Biochemist: A lone tryptophan stands out at this site, near a cluster of acidic residues. The protein is a HAD domain-containing protein from Candidatus Methylopumilus planktonicus, possibly just one domain of it.

Target: MKAKYLFLDFDGVLHSSLCADNDRFSKVNLLSQAFISSPCQIIISSSWRFQFTLDQMKKMLPVNISNLIIDVTGDAITAEYARYFEIKQWLTNKQKPFADWMAIDDSVNEFPPDCPNLIATKSSQGITKDQIIELKQWLD

Starting minibinder, 65 residues: NAEIQLAIGVAREAAKSGGSLFPGLNDSPEVIERARELYAIVRRDPDSEETRRALRELIELLRQQ

In silico complex, binder last:
């Protein structure tokens, strides 16, 4: 089976962007359900990568997700569709330009219009069952 | 270079969230407002002198208590 790469944002995905401190990562258990029978490789695309090390971020997450995390995306790109090009740069640098990949992200404006690789969330909600259905369809 | 990357990440998050940043950062109204302004400046002209000044200012604000 070919590897699948999931680019995972945090704010507006794993919790509401407006959440209280106690609600951080409140959506993580819902996300975990997608990986029970169909694992993938996770790359953290979140701006949290600029404040925390990979190891620090892995320790904030449950083991069934942190075990799938292999890397973070690189330096910020200051152009239009920045998140998309940060992802493409990671893929190119790892010699995987045609890899099977998906992003979960609330920053729709940071991707080209109608990007087929984006599972978009609403910032105020984070991931919901609708996006889990999309994710499971991609994972098979 | 790490400070510049953090400033850009903060700017991007502030433009999205309306006032909440990731843990461990000063998210006072002054910082949030300046971060939003920085993101607008960066999007308009990332290589400008205005952008460089705005980045320096935001970095200084982020290092205050």
């Amino acid at each position: 089976m070919k590897a699948k790469y999931l680019f995972l944002d945090f704010d507006g995905v794993l919790h509401s962007s407006l959440c209280a401190d106690n609600d951080r990562f409140s959506k993580v258990n819902l996300l975990s359900q997608a990986f029970i029978s169909s694992p993938c490789q996770i790359i953290i695309s979140s701006s949290w990568r600029f404040q925390f090390t990979l190891d620090q971020m892995k320790k904030m997450l449950p083991v069934n997700i942190s075990n799938l995390i292999i890397d973070v995306t690189g330096d910020a790109i200051t152009a239009e569709y920045a998140r998309y090009f940060e992802i493409k740069q990671w893929l190119t640098n790892k010699q995987k330009p045609f890899a099977d990949w998906m992003a979960i992200d609330d920053s729709v404006n940071e991707f080209p219009p109608d990007c087929p690789n984006l599972i978009a969330t609403k910032s105020s909600q984070g991931i919901t069952k609708d996006q889990i259905i999309e994710l499971k369809q991609w994972l098979d | 270079n790490a400070e510049i990357q953090l400033a850009i990440g903060v700017a991007r998050e502030a433009a999205k969230s309306g006032g909440s940043l990731f843990p461990g950062l000063n998210d006072s109204p002054e910082v949030i407002e300046r971060a939003r302004e920085l993101y607008a400046i960066v999007r308009r002209d990332p290589d400008s002198e205005e952008t460089r000044r705005a980045l320096r200012e935001l970095i200084e604000l982020l290092r205050q208590q």

Structural biologist: All structures and outcomes here are model predictions, and experiments might disagree. Replacements are made in the binder, and the residues they touch are the target's. Each round is compared with the parent, the best design so far.

Biochemist: Take I to R at position 4, with K to T at position 16.

Structural biologist: I4, in the first helix, has no steady contact. K16, in the loop, salt-bridges to target D9 and D106 and hydrogen-bonds to S107. Predicted binding is stronger, so this becomes the parent. T16 keeps the S107 bond and packs against E110, R4 finds no steady partner, and binder R12 gains packing on A82 and E110. The contacts don't clearly explain a gain despite two lost salt bridges.

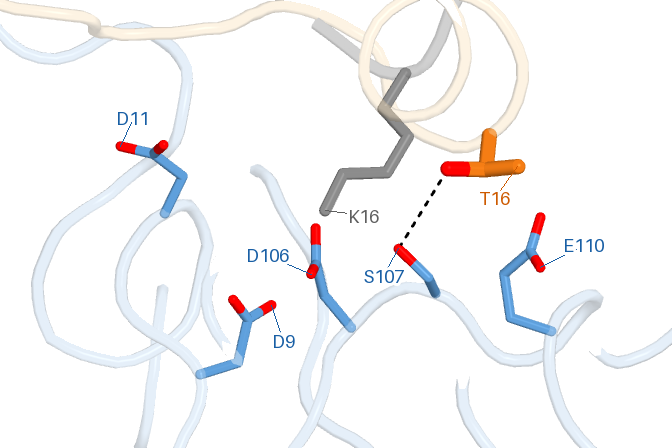
K to T at position 16 near target D9, D106, S107 and E110, with the old side chain gray, the new one orange and target residues blue. Only one of the repeated predictions is pictured each time, with dashes for its possible hydrogen bonds; the text follows the consensus of the predictions, so the two can differ.

Biochemist: What about L to Y at position 6 and R to K at position 12?

Structural biologist: Both lie in the first helix. L6 rests on target F50. R12 salt-bridges to E86, bonds to the I77 backbone and packs on A82 and E110. The predicted loss is large, and the binder cannot be placed with confidence. Tyrosine may be too bulky, or lysine may miss arginine's wider hydrogen bonding.

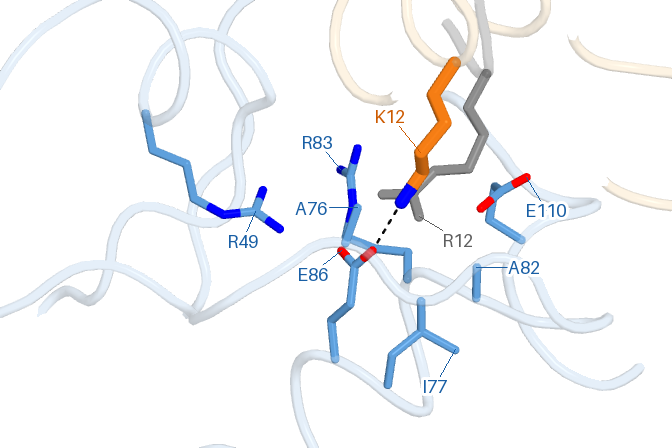
R to K at position 12, with target I77, A82, E86 and E110.

Biochemist: And L to I at position 6, with S to I at position 20?

Structural biologist: L6 lies against F50, while loop residue S20 only grazes target S17. Predicted binding is much weaker. I6 still meets F50, and I20 has no lasting contact. Branched isoleucine might fit the helix or loop poorly, but the contacts offer little explanation.

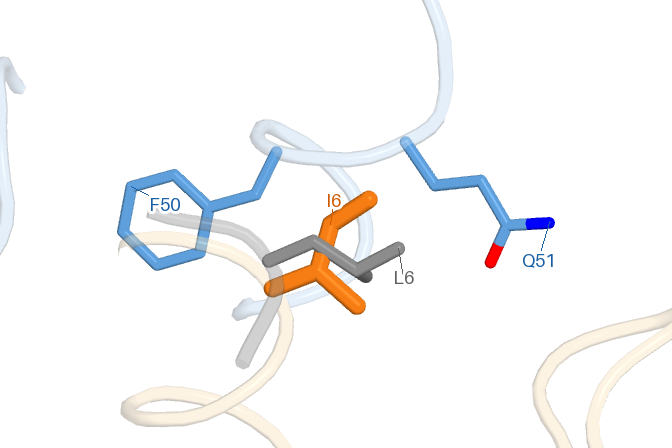
L to I at position 6, with target F50 and Q51.

Biochemist: Next, I to L at position 8 and P to D at position 23?

Structural biologist: I8, in the first helix, packs on A76 and T78. Loop residue P23 sits against R24, W48 and F52, its backbone bonded to Q51. The pair is predicted to destabilize the complex greatly, and no reliable pose emerges. Aspartate would put a charge against aromatic rings, though leucine could also contribute.

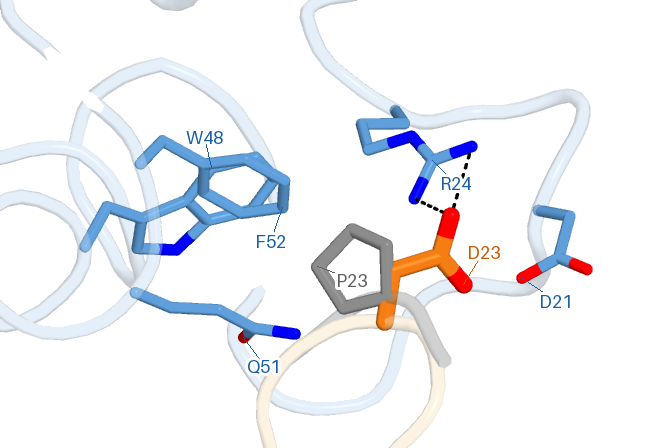
P to D at position 23, with target R24, W48, Q51 and F52.

Biochemist: How about E to R at position 13 and R to A at position 43?

Structural biologist: E13, in the first helix, is near the like charge of target D11. R43, in the second, bonds to the T78 backbone. This is a predicted loss. R13 bonds to the D11 backbone and salt-bridges to D106, but A43 hardly reaches T78. Shortening position 43 may cost more than the new charge pairing returns.

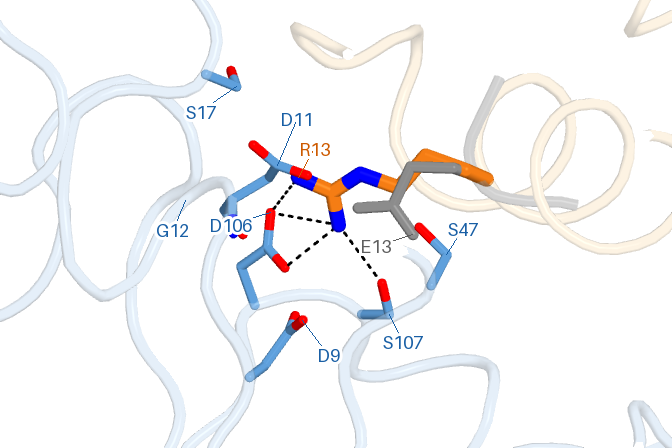
E to R at position 13, with target D9, D11 and D106.

Biochemist: Consider Q to N at position 5, T to K at position 16 and S to K at position 20.

Structural biologist: Q5, in the first helix, packs on F50 and D75 and bonds to the A76 backbone. T16 touches S107 and E110, and S20 brushes S17. Together they are predicted to stabilize the complex, and all three carry forward. N5 adds a hydrogen bond to D75. K16 regains its bridges to D9 and D106 and bonds to the D11 backbone, while K20 pairs with D21. Lysines plausibly suit this acidic surface, though no replacement is isolated.

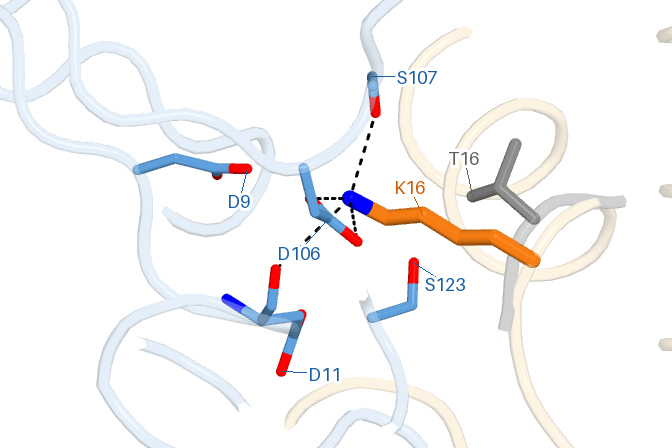
T to K at position 16, with target D9, D11, D106 and S107, and the old binder laid onto the new pose.

Biochemist: What happens with L to M at position 6 and P to A at position 23?

Structural biologist: L6 contacts F50, and P23 contacts R24, W48 and F52. Predicted binding is weaker. M6 shifts to Q51, A23 has only a backbone bond to Q51, and binder K20 loses its bridge to D21. Giving up aromatic packing at both positions is a likely cause.

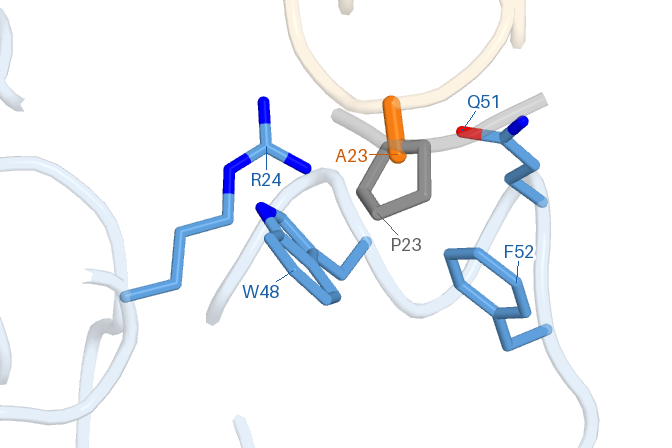
P to A at position 23, with target R24, W48, Q51 and F52.

Biochemist: Then L to I at position 6, E to D at position 13 and P to L at position 23?

Structural biologist: L6 and P23 have those same partners, and E13 lies against D11, near D9. A large predicted loss follows. I6 touches F50 and Q51, D13 bonds to S47, and L23 packs on W48, Q51 and F52. However, binder L21 loses its backbone bond to R24, and binder F22 leaves S47. Proline's rigidity may hold this loop in shape.

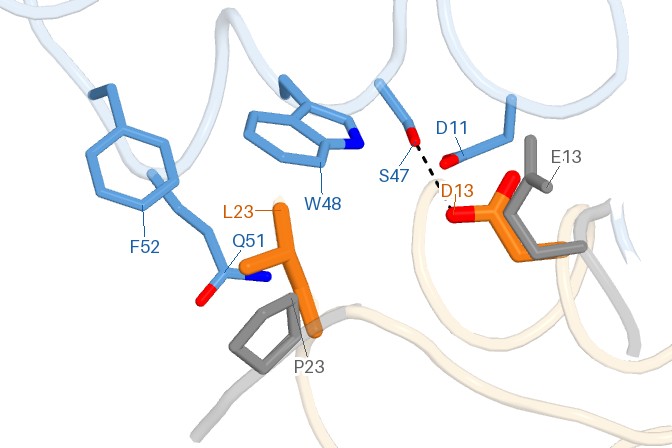
P to L at position 23 and E to D at position 13, with target D11, S47, W48 and F52, and the old binder laid onto the new pose.

Biochemist: And P to A at position 23, with R to Q at position 43?

Structural biologist: P23 rests on R24, W48 and F52, and R43 now just skims N109. The pair is predicted to destabilize the complex. A23 keeps the aromatics but loses R24, and Q43 has no steady partner. Binder R12 gains a bridge to E110 but loses its I77 bond, and binder Y39 loses its E110 bond. Both regions may be loosened.

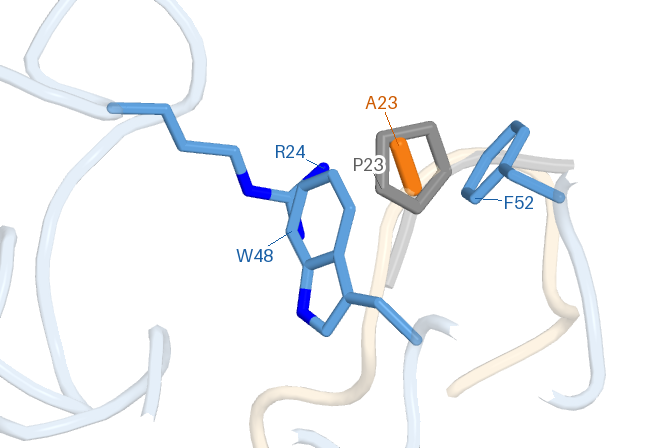
P to A at position 23, with target R24, W48 and F52.

Biochemist: Take G to P at position 18 and F to L at position 22.

Structural biologist: Both are in the loop. G18 lightly touches target S17 and L18, while F22 packs on S47, W48 and Q51. Predicted binding is weaker. P18 packs on L18 and L22 keeps all three partners, but binder L21 and L25 lose their contacts with R24 and Q51. Proline may distort the loop, or leucine may cover the tryptophan less well.

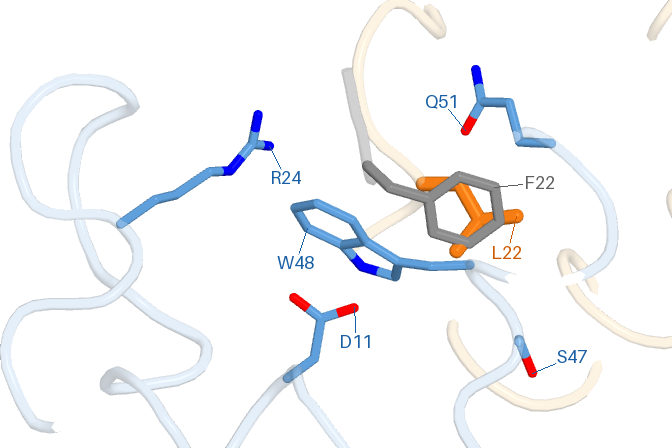
F to L at position 22, with target S47, W48 and Q51.

Biochemist: What of I to V at position 8 and K to E at position 16?

Structural biologist: I8 sits on A76 and T78. K16 bridges D9 and D106 and bonds to D11 and S107. The result is a predicted loss. V8 retains both partners, whereas E16 keeps only S107 and approaches the like charge of E110. Repulsion in this acidic cluster seems the likelier cause.

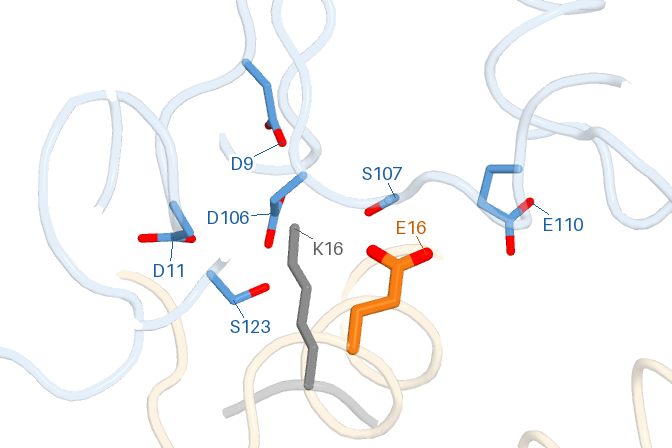
K to E at position 16, with target D9, D106, S107 and E110.

Biochemist: And E to D at position 13, with F to H at position 22?

Structural biologist: E13 lies against D11, and F22 against S47, W48 and Q51. These are predicted to destabilize the complex. D13 bonds to S47, and H22 keeps the packing while bonding to S47 and Q51. Binder K16 stops packing on D106. The extra hydrogen bonds may not repay burying a more polar ring.

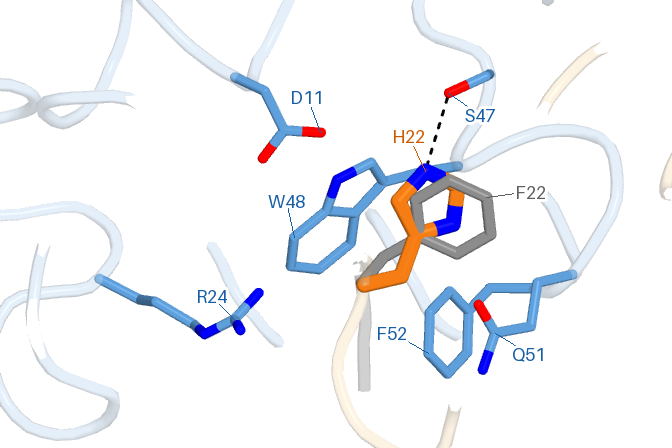
F to H at position 22, with target S47, W48 and Q51.

Biochemist: Next, K to L at position 20 and P to R at position 23?

Structural biologist: K20 pairs with D21, and P23 packs on R24, W48 and F52. Predicted binding is far weaker. L20 has no steady contact. R23 takes over the D21 bridge, but leaves the aromatics and sits near positively charged R24. Apparently that bridge cannot make up for the lost packing.

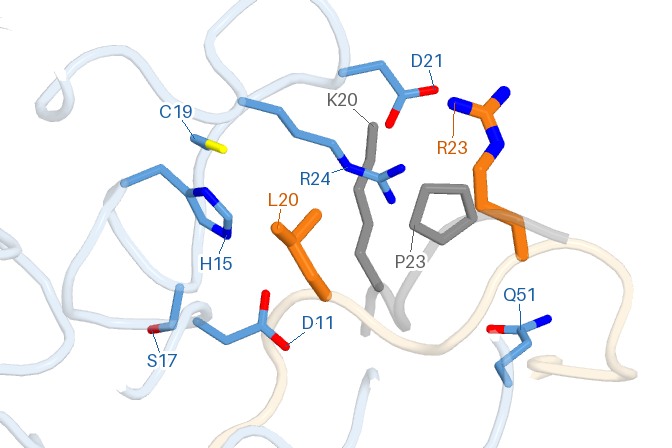
P to R at position 23 and K to L at position 20, with target D21, R24 and Q51.

Biochemist: How about A to G at position 35 and R to Y at position 43?

Structural biologist: In the second helix, A35 has no steady contact and R43 only grazes N109. This is a predicted gain, and it becomes the parent. G35 stays off the target, while Y43 packs on T78, A79, A82 and E110 and hydrogen-bonds to E110. A broad ring with a polar tip probably suits this mixed surface, although the glycine may contribute.

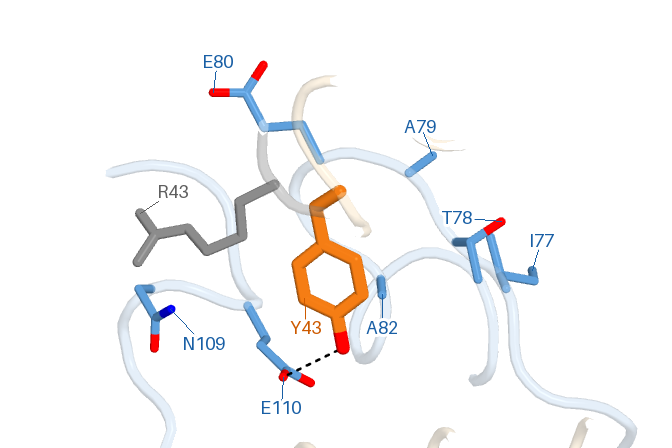
R to Y at position 43, with target T78, A79, A82 and E110.

Biochemist: Then F to L at position 22 and V to I at position 42?

Structural biologist: F22 covers S47, W48 and Q51, and V42, in the second helix, touches T78. Predicted binding is weaker. L22 loses Q51, I42 keeps T78, and binder Y43 loses E110. The smaller side chain at 22 may let the binder shift.

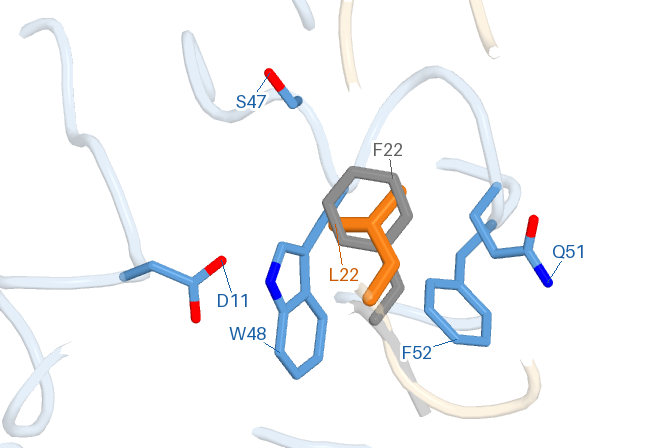
F to L at position 22, with target S47, W48 and Q51.

Biochemist: And I to V at position 32, with V to I at position 42?

Structural biologist: I32, also in the second helix, has no steady contact, and V42 rests on T78. Predicted binding is essentially unchanged, so the parent stays. V32 remains off the target and I42 still meets T78. This suggests that leucine at 22 caused the previous round's predicted loss.

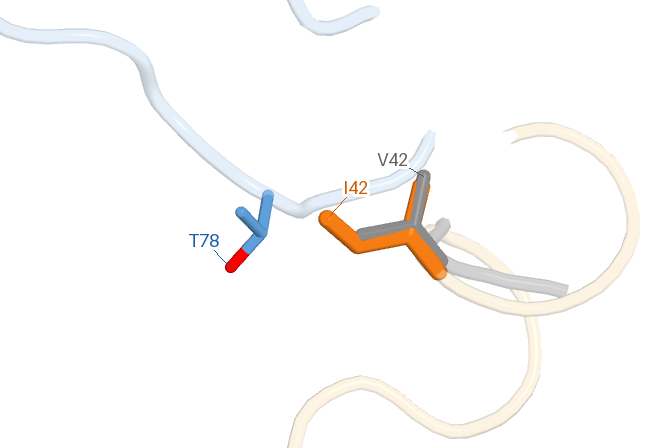
V to I at position 42, with target T78.

Biochemist: Which design is best overall?

Structural biologist: The one carrying R4, N5, K20, G35 and Y43, with K16 restored. Its interface is modelled confidently, R4 now bonds to target T78, and predicted binding is much stronger than at the start.

Final minibinder: NAERNLAIGVAREAAKSGGKLFPGLNDSPEVIERGRELYAIVYRDPDSEETRRALRELIELLRQQ

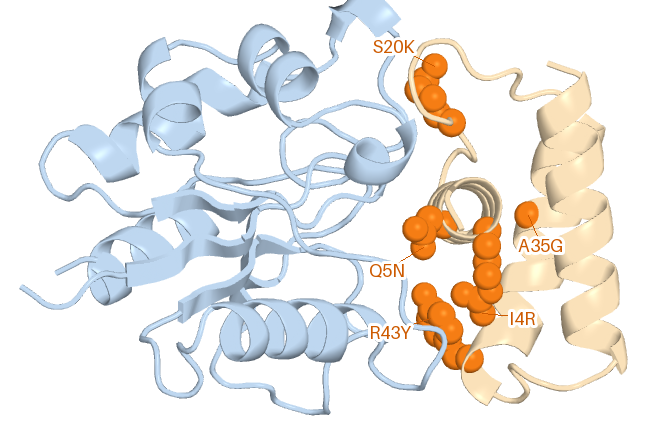
The final complex, with the target pale blue, the binder pale orange and side chains that differ from the start as orange spheres.

Biochemist: So what does this target want?

Structural biologist: Since replacements come in groups, single assignments are inferences. The predictions favor phenylalanine at binder position 22 and proline at 23 against target W48, leucine at 6 on F50, and isoleucine at 8 on A76 and T78. Target acids suit arginine at 12 and lysines at 16 and 20, though threonine at 16 also features in a predicted gain. Asparagine at 5 bonds to D75, and tyrosine at 43 spans T78, A79, A82 and E110.

The predictions argue against an acid at 16, a smaller or more polar residue at 22, and replacing L6 or P23. Added salt bridges or hydrogen bonds do not appear to compensate for disturbed packing around the tryptophan.